A tyrosine in one of the target's helices marked out the binding site, its ring set among leucines, a valine and a methionine, and its chain continuing into an acidic stretch. The target was a gamma-glutamylcyclotransferase family protein from Phaeodactylibacter, possibly one domain of it, and the binder was a 91-residue minibinder. Every structure and outcome described here was predicted by computation, and none came from an assay.

Target sequence: MKLSEMRPLFVYGTLLFPEILRLLLGRLPGSSEAVLHGYHRFSIHDGADIRPYPAVFPRAASEVRGLLLYGLSPKEHTVLDAYEGEDYVKTAVSVLQDDQRVEASVYIWRADKRGQLRGVWDPEQFMRQHLGAYLKHMK

Starting binder sequence: MSIEEIFEELAHKFSQTIRSILEQHKGSGDSGDPSSITSEFFEDADRTFDQLVSEFSERLANSKSEDKEEVIEDFRRMFRAALLAIFKRMR

The two are predicted to dock like this:
């Protein structure tokens, strides 16, 4: 069992949406709201294209609101690792949940691709513009 | 051969086959892009998924394991995760 699998997973992007979690995991894990300080949630620019999904990377005086997911099995971590892919590095961080520090894992964008990160990713825009397409092809 | 070794072999075949289907659709996507190719890609991927699940289930029927239903479900989840990752990157 890897150390990253012993901690809850902090999610901030497409994994915020119950529909995507149910599709990937076959269930909805227990969750609570949390805040990751010292990071910013960026849009990803790949040439002329802007990806519909986000990434986080360190940035002073910034924060990201998201969810802690609890009780993920090692196999469920493997599924989520495959979903996120090689552009993210699963990293140990400290998040704030109800004024308590909780050690968590988070998918952080690769440092060597930092130049692709710009702007602010908006989960409501993803929900309106992209979530339906994600779900339509994945029954 | 253990169930884990069977799972790894089929996961490897899946990865190879999905990469090949993806490259085929990129090459024939007519310059174009992206939305019409997406439907054809997912139809081919669904056919591949059905074949691999059938092959995997058949090999499990010939093995002695108490956990075979769980291993089949893990394979289905990995397949869905890989398809979502590909869809995510096509946009």
């Amino acid at each position: 069992m890897k150390l990253s699998e012993m901690r809850p997973l902090f999610v901030y992007g497409t994994l915020l949406f119950p529909e995507i979690l149910r599709l990937l995991l076959g269930r909805l894990p227990g969750s609570s709201e949390a805040v990751l300080h010292g990071y910013h949630r960026f849009s990803i620019h790949d040439g002329a294209d802007i990806r519909p999904y986000p990434a986080v990377f360190p940035r002073a005086a910034s924060e990201v609101r998201g969810l802690l997911l609890y009780g993920l099995s090692p196999k469920e971590h493997t599924v989520l690792d495959a979903y996120e892919g090689e552009d993210y590095v699963k990293t140990a961080v400290s998040v704030l949940q109800d004024d308590q520090r909780v050690e968590a894992s988070v998918y952080i964008w690769r440092a060597d691709k930092r130049g692709q990160l710009r702007g602010v990713w908006d989960p409501e825009q993803f929900m309106r513009q992209h979530l339906g397409a994600y779900l339509k092809h994945m029954k | 051969m253990s169930i884990e070794e069977i799972f790894e072999e089929l996961a490897h075949k899946f990865s190879q086959t999905i990469r090949s289907i993806l490259e085929q659709h990129k090459g024939s996507g007519d310059s174009g892009d992206p939305s019409s190719i997406t439907s054809e890609f997912f139809e081919d991927a669904d056919r591949t998924f059905d074949q691999l699940v059938s092959e995997f289930s058949e090999r499990l029927a010939n093995s002695k394991s108490e956990d075979k239903e769980e291993v089949i479900e893990d394979f289905r989840r990995m397949f869905r995760a890989a398809l979502l990752a590909i869809f995510k990157r096509m946009r």

The starting binder engaged mainly through its third helix. Its Ala81, Leu84, Ala85 and Lys88 surrounded that tyrosine, target Tyr83, while its Glu70 and Asp74 formed salt bridges with target Lys75. All changes below were made to the binder.

## Candidate 1: Leu84Val and Lys88Leu

After Leu84Val and Lys88Leu, the predicted interface was plausibly less stable. Leu84 had rested against target Leu24, Tyr83 and Met138. Lys88 had lain along target Tyr53, Tyr83 and Tyr134, hydrogen-bonding to the Tyr83 backbone and pairing with Glu84. The variant could not be placed reliably. Leucine can make neither polar interaction, a possible cause, though valine may have contributed. The starting design was retained.

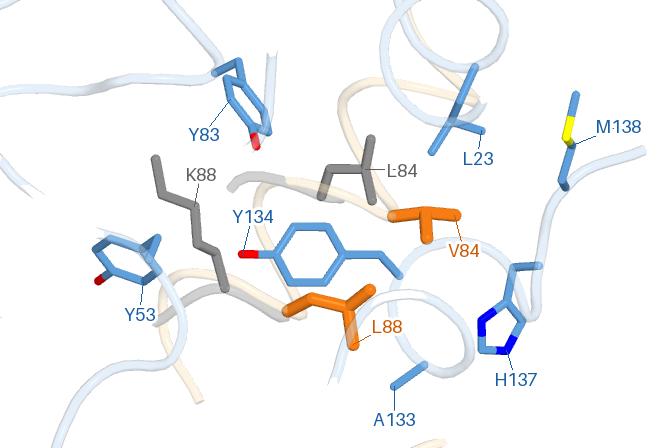
Lys88Leu and Leu84Val near target Tyr53, Tyr83, Tyr134 and Met138, with old side chains in gray, new ones in orange and target residues in blue. In every panel, a dashed line is a polar contact in that particular model; the text counts only contacts that most of the models share.

## Candidate 2: Leu84Ser, Phe87Arg and Lys88Arg

Applied to the starting design, Leu84Ser, Phe87Arg and Lys88Arg were predicted to favor binding. Arg88 still lay against target Tyr53 and Tyr134 and bonded to the Tyr83 backbone, but exchanged the Glu84 salt bridge for a hydrogen bond to Tyr134. Ser84 only grazed target Tyr83 and Met138. Arg87 merely brushed target His137, whereas phenylalanine had covered Ala133, Tyr134 and His137.

Elsewhere, binder Phe7 settled against target Lys75 and Thr78, while binder Phe42, Arg77 and Leu83 lost contacts. Arginine's broad, hydrogen-bonding tip may suit the tyrosines around position 88, but no single change could be credited. All three were carried forward.

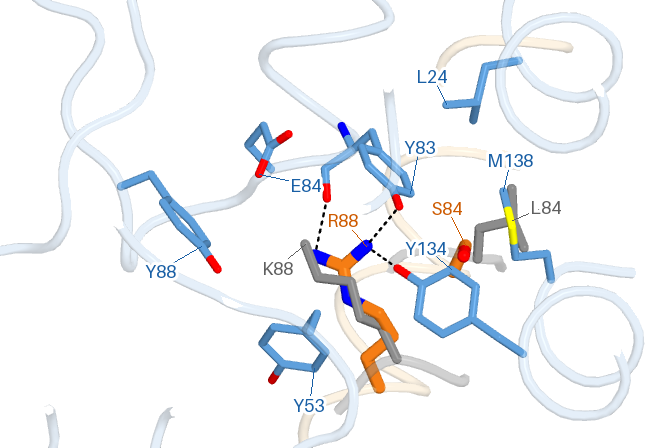
Lys88Arg and Leu84Ser with target Tyr53, Tyr83, Glu84, Tyr134 and Met138.

## Candidate 3: Glu8Gln and Ala81Asn

For Glu8Gln and Ala81Asn, the prediction was that binding fell sharply. Glu8, in the first helix, had scarcely reached target Pro74, whereas Ala81 had sat against target Ala82 and Tyr83. No dependable binding arrangement emerged. A larger, polar amide at that close nonpolar contact seemed the likelier cause, and both changes were dropped.

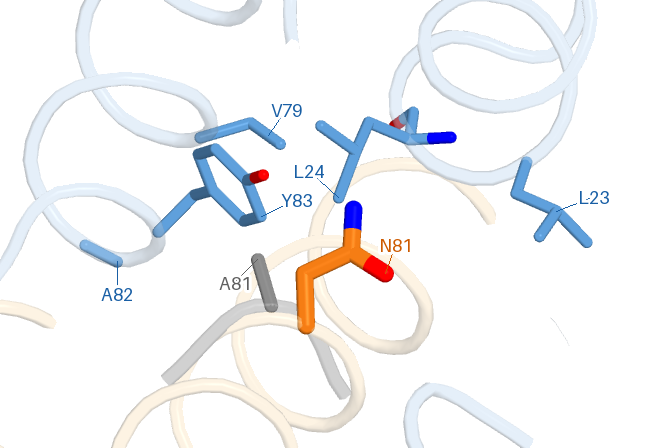
Ala81Asn laid onto the earlier design's pose, beside target Val79, Ala82 and Tyr83.

## Candidate 4: Glu4Asp and Ala85Asn

With Glu4Asp and Ala85Asn, the binder was expected to grip the target better. In the first helix, Asp4 formed a salt bridge with target Lys75, which the glutamate had hardly touched. Asn85 preserved alanine's contact with target Tyr83 and added hydrogen bonds to the backbone of Tyr83 and Glu84, a role well suited to a short amide. Binder Arg77 also recovered its hydrogen bond to the target Leu25 backbone. Either change could have driven the gain, and this became the best design so far.

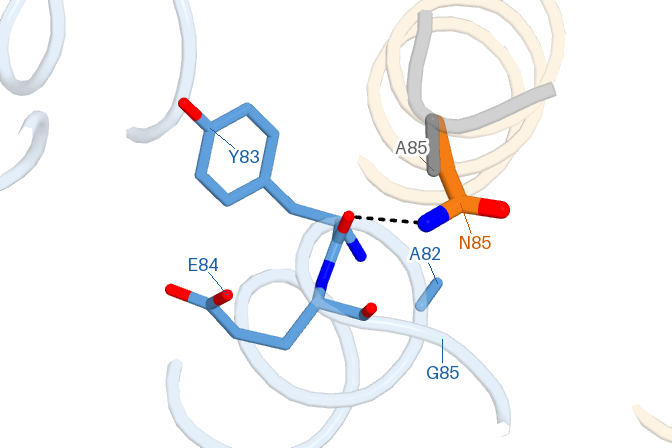
Ala85Asn beside target Ala82, Tyr83, Glu84 and Gly85.

## Candidate 5: Arg77Tyr

Between Arg77Tyr and the best design so far, the predicted advantage lay heavily with the latter. Arg77 had bonded to the target Leu25 backbone and leaned on Leu25 and Val79. The tyrosine variant had no well-defined position on the target, so its contacts could not explain the loss. Arginine stayed.

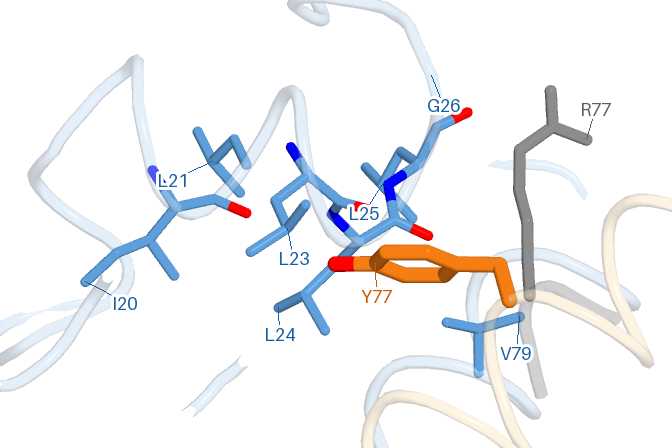
Arg77Tyr laid onto the earlier design's pose, near target Leu24, Leu25, Gly26 and Val79.

## Candidate 6: Ser84Asn and Asn85Tyr

When Ser84Asn and Asn85Tyr were modeled, the complex was greatly destabilized. Ser84 had by now settled against target Met138, and Asn85 had bonded to the backbone of target Tyr83 and Glu84. The variant's placement was uncertain. A long aromatic side chain could probably not reproduce asparagine's close backbone bonds, although the change at 84 might also have mattered. Neither was kept.

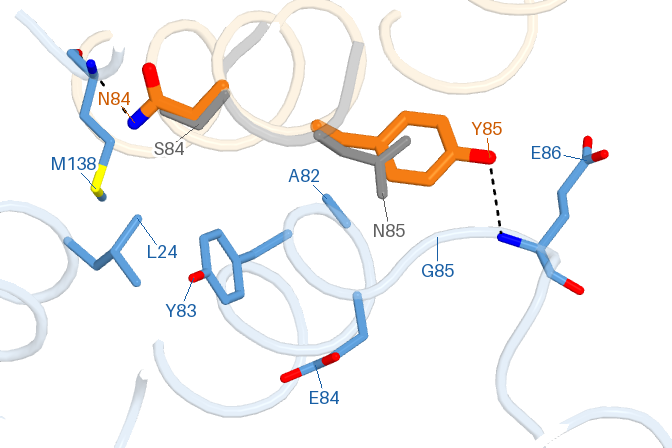
Asn85Tyr and Ser84Asn with target Tyr83, Glu84, Gly85 and Met138.

## Candidate 7: Ala81Trp and Arg88Leu

After Ala81Trp and Arg88Leu, the modeled interface was plausibly far less stable. Ala81 had fitted against target Val79, Ala82 and Tyr83. In the best design so far, Arg88 lay against target Tyr53 and Tyr134, paired with Glu84, and hydrogen-bonded to Tyr134 and the Glu84 backbone. No credible complex was obtained. Crowding at 81 or the loss of charge at 88 could each have been responsible, and the pair was discarded.

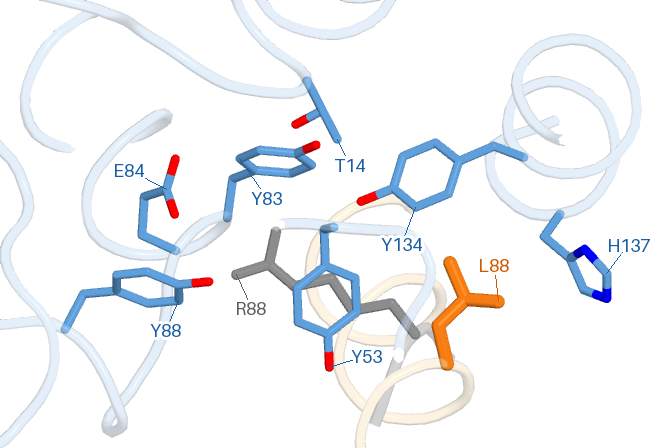
Arg88Leu among target Tyr53, Tyr83, Glu84 and Tyr134.

## Candidate 8: Arg77Met, Ala81Phe and Asn85Trp

Applied to the best design so far, Arg77Met, Ala81Phe and Asn85Trp were predicted to disfavor binding strongly. They removed the side chains that bonded to the backbone of target Leu25, Tyr83 and Glu84, and put a ring where alanine had met Val79, Ala82 and Tyr83. The variant found no settled position, perhaps because the two rings held the helix away from the target. None was adopted.

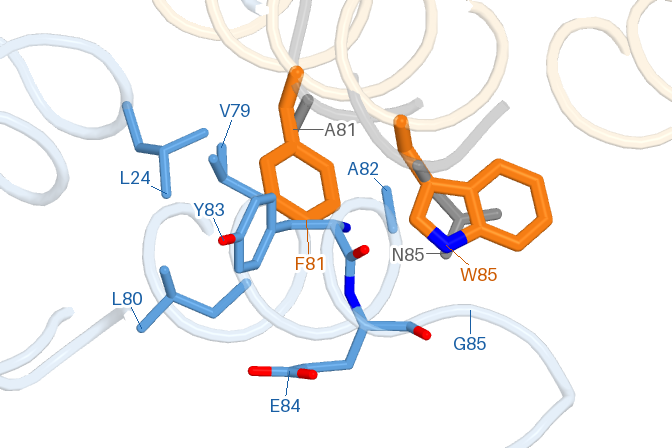
Ala81Phe and Asn85Trp laid onto the earlier design's pose, against target Val79, Ala82, Tyr83 and Glu84.

## Candidate 9: Asp4Ala and Arg77Glu

The computed verdict on Asp4Ala and Arg77Glu was that binding was far down. Alanine could not sustain the salt bridge from Asp4 to target Lys75. Glutamate put a negative charge where Arg77 had met target Leu25 and Val79, probably a poor match for nonpolar side chains and backbone carbonyls. Without a trustworthy structure the effects could not be separated, and both changes were abandoned.

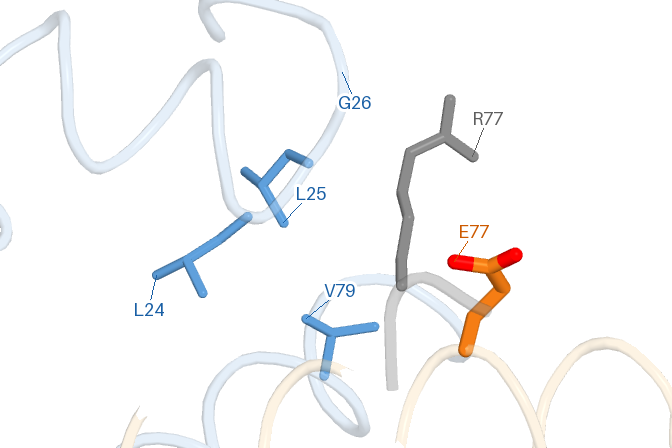
Arg77Glu near target Leu24, Leu25, Gly26 and Val79.

## Candidate 10: Ala82Trp and Arg88Trp

With Ala82Trp and Arg88Trp, the binder was expected to grip the target much worse. Binder Ala82 had made only glancing contact with target Ala82, while Arg88 had combined packing on target Tyr53 and Tyr134 with a salt bridge to Glu84. The variant could not be positioned with confidence. An aromatic ring might seem a natural partner for tyrosines, but it lacks arginine's charge, and added bulk at 82 may have compounded the loss. Both were rejected.

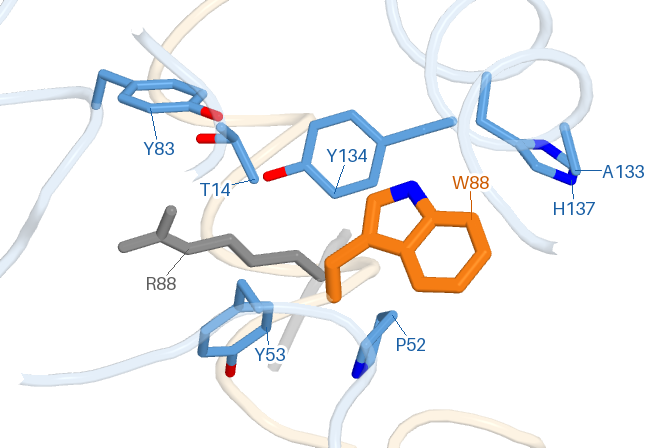
Arg88Trp with target Pro52, Tyr53, Tyr83 and Tyr134.

## Candidate 11: Arg89Leu

Comparing Arg89Leu with the best design so far, the prediction favored the existing design by a wide margin. A backbone hydrogen bond between binder Arg89 and target Arg51 gave way to a faint contact between leucine and target Asp87. Binder Arg88 also lost its salt bridge with target Glu84. New contacts from binder Arg19 to target Glu86 and from binder Arg80 to the target Leu23 backbone did not compensate. Since leucine has the same backbone groups, the helix end may have shifted. Arg89 was retained.

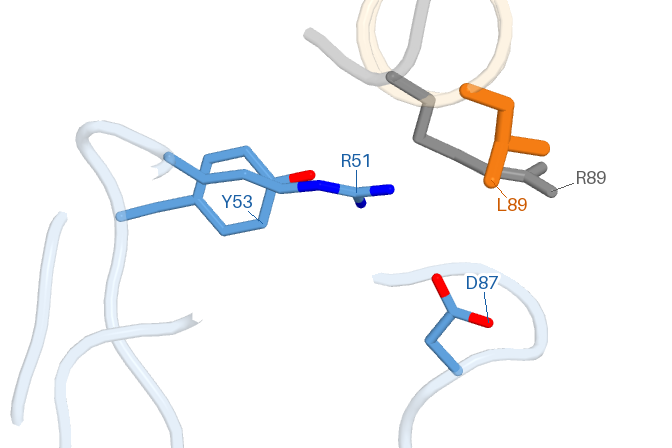
Arg89Leu near target Arg51, Tyr53 and Asp87.

## Candidate 12: Phe7Tyr and Arg77Leu

Modeling Phe7Tyr and Arg77Leu left the complex much less stable. Phe7 had rested on target Lys75 and Thr78, and Arg77 on target Leu25 and Val79. The variant's binding mode was unresolved. The added hydroxyl at 7 may have fitted poorly, or leucine may have been too short to replace arginine along the Leu25 backbone. Neither change went forward.

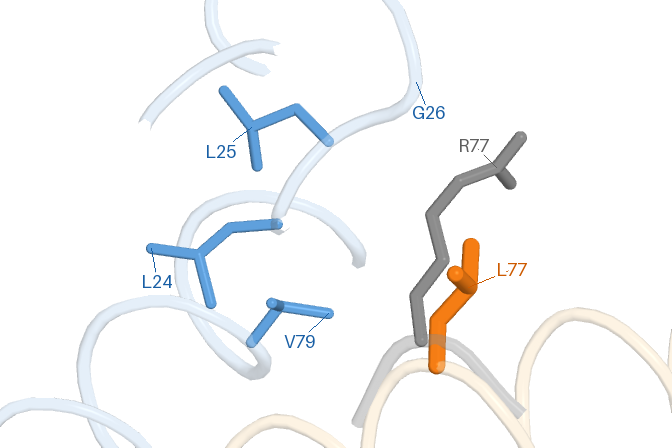
Arg77Leu beside target Leu24, Leu25, Gly26 and Val79.

## Candidate 13: Arg19Lys and Met78Leu

After Arg19Lys and Met78Leu, the predicted interface was plausibly more stable. Met78 had touched target Ala82, whereas Leu78 lay against target Thr78 and Val79, where a compact, branched side chain may fit more snugly. Lys19, in the first helix, just reached target Glu86, whereas arginine had made no consistent contact. Binder Asp74 regained its salt bridge with target Lys75, and binder Arg87 settled on target His137. The changes were not tested apart, and both entered the best design so far.

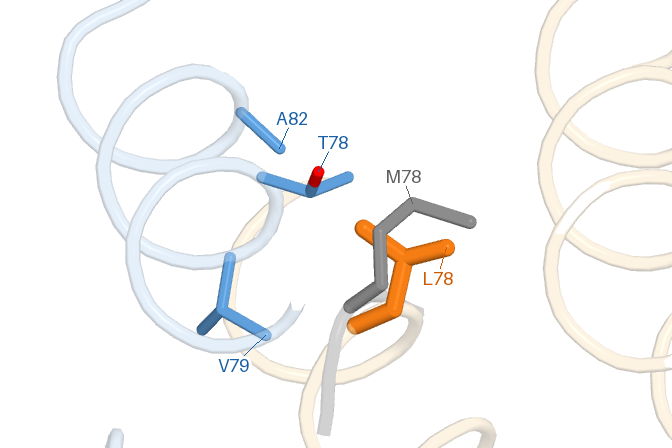
Met78Leu against target Thr78, Val79 and Ala82.

## Candidate 14: Arg77Leu, Leu78Phe and Asn85Asp

Applied together, Arg77Leu, Leu78Phe and Asn85Asp weighed heavily against binding in the prediction. Arg77 had bonded to the target Leu25 backbone, Leu78 had fitted against target Thr78 and Val79, and Asn85 had bonded to the backbone of target Tyr83 and Glu84. No convincing arrangement survived. Aspartate resembles asparagine in shape, but its side chain cannot donate hydrogen bonds and may be repelled by target Glu84. The other changes could also have contributed, and all were set aside.

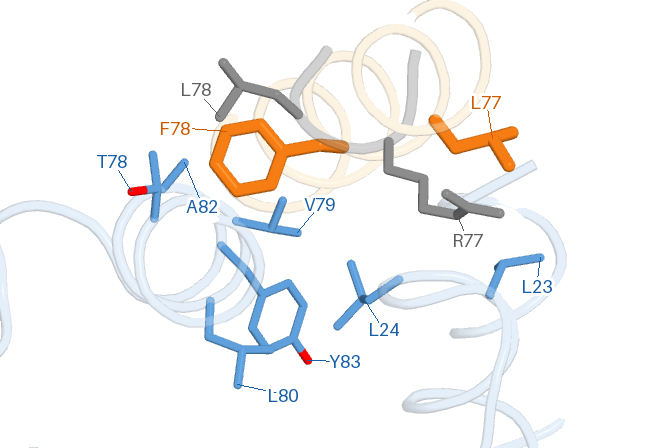
Leu78Phe and Arg77Leu laid onto the earlier design's pose, near target Leu24, Thr78, Val79 and Ala82.

## Candidate 15: Phe7Val and Asn85Asp

For Phe7Val and Asn85Asp, the computed call was a steep drop in binding. Valine shortened the side chain that had rested on target Lys75, and aspartate again replaced the amide bonded to the backbone of target Tyr83 and Glu84. The binder could not be reliably located on the target. This second loss with Asp85 supported a need for a neutral hydrogen-bond donor, though neither candidate isolated it. Both changes were dropped.

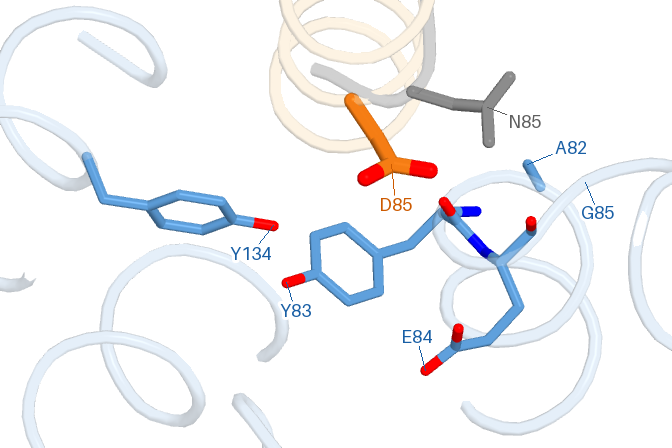
Asn85Asp laid onto the earlier design's pose, beside target Tyr83, Glu84 and Gly85.

## Candidate 16: Arg77Tyr

With Arg77Tyr, the binder was predicted to grip the target better. Tyrosine gave up arginine's hydrogen bond to the target Leu25 backbone but spread across Leu24, Leu25 and Gly26, where the absence of a glycine side chain may leave room for a flat ring. Binder Arg87 lost its packing and backbone hydrogen bond with target His137. The change was kept.

The same change had fared far worse in candidate 5, on a background that differed only in lacking Lys19 and Leu78. The neighboring Leu78 may have allowed the ring to seat, although the contacts did not establish this.

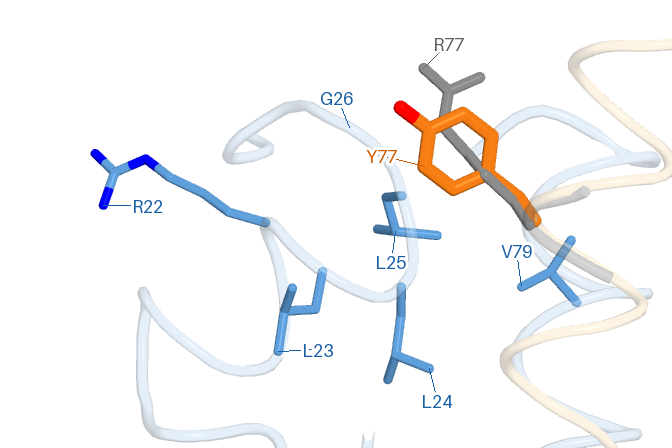
Arg77Tyr with target Leu23, Leu24, Leu25 and Gly26.

## What the target favored

Candidate 16 was the best design overall, with a confidently modeled interface and far better predicted binding than the start. It carried Glu4Asp, Arg19Lys, Arg77Tyr, Met78Leu, Leu84Ser, Ala85Asn, Phe87Arg and Lys88Arg.

Final binder sequence: MSIDEIFEELAHKFSQTIKSILEQHKGSGDSGDPSSITSEFFEDADRTFDQLVSEFSERLANSKSEDKEEVIEDFRYLFRAALSNIRRRMR

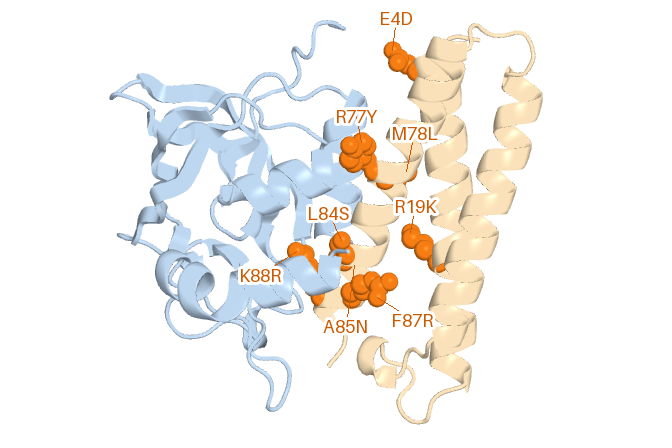
The whole final complex, with the target in pale blue, the binder in pale orange and the side chains that differ from the start as orange spheres.

The predictions favored a third helix with small residues around target Tyr83: alanine at binder position 81, serine at 84, and asparagine at 85 to bond with the target backbone. Beyond these, they favored Arg88, lying against target Tyr53 and Tyr134 and pairing with Glu84, and Arg89, with its backbone bond to target Arg51. In the other direction, binder Leu78 covered target Thr78 and Val79, and Tyr77 covered target Leu24 to Gly26, though that tyrosine helped only once Leu78 and Lys19 were present.

Complementary charges framed this core. Binder Asp4, Glu70 and Asp74 paired with target Lys75, against which binder Phe7 also rested, while binder Lys19 paired with target Glu86 and binder Arg91 with target Asp49.

The predictions argued against larger side chains at 81, aromatic or acidic ones at 85, nonpolar ones at 88, leucine at 89, and leucine, methionine or glutamate at 77. Of these, only Arg89Leu was tested alone, so the rest remained inferences from combined changes.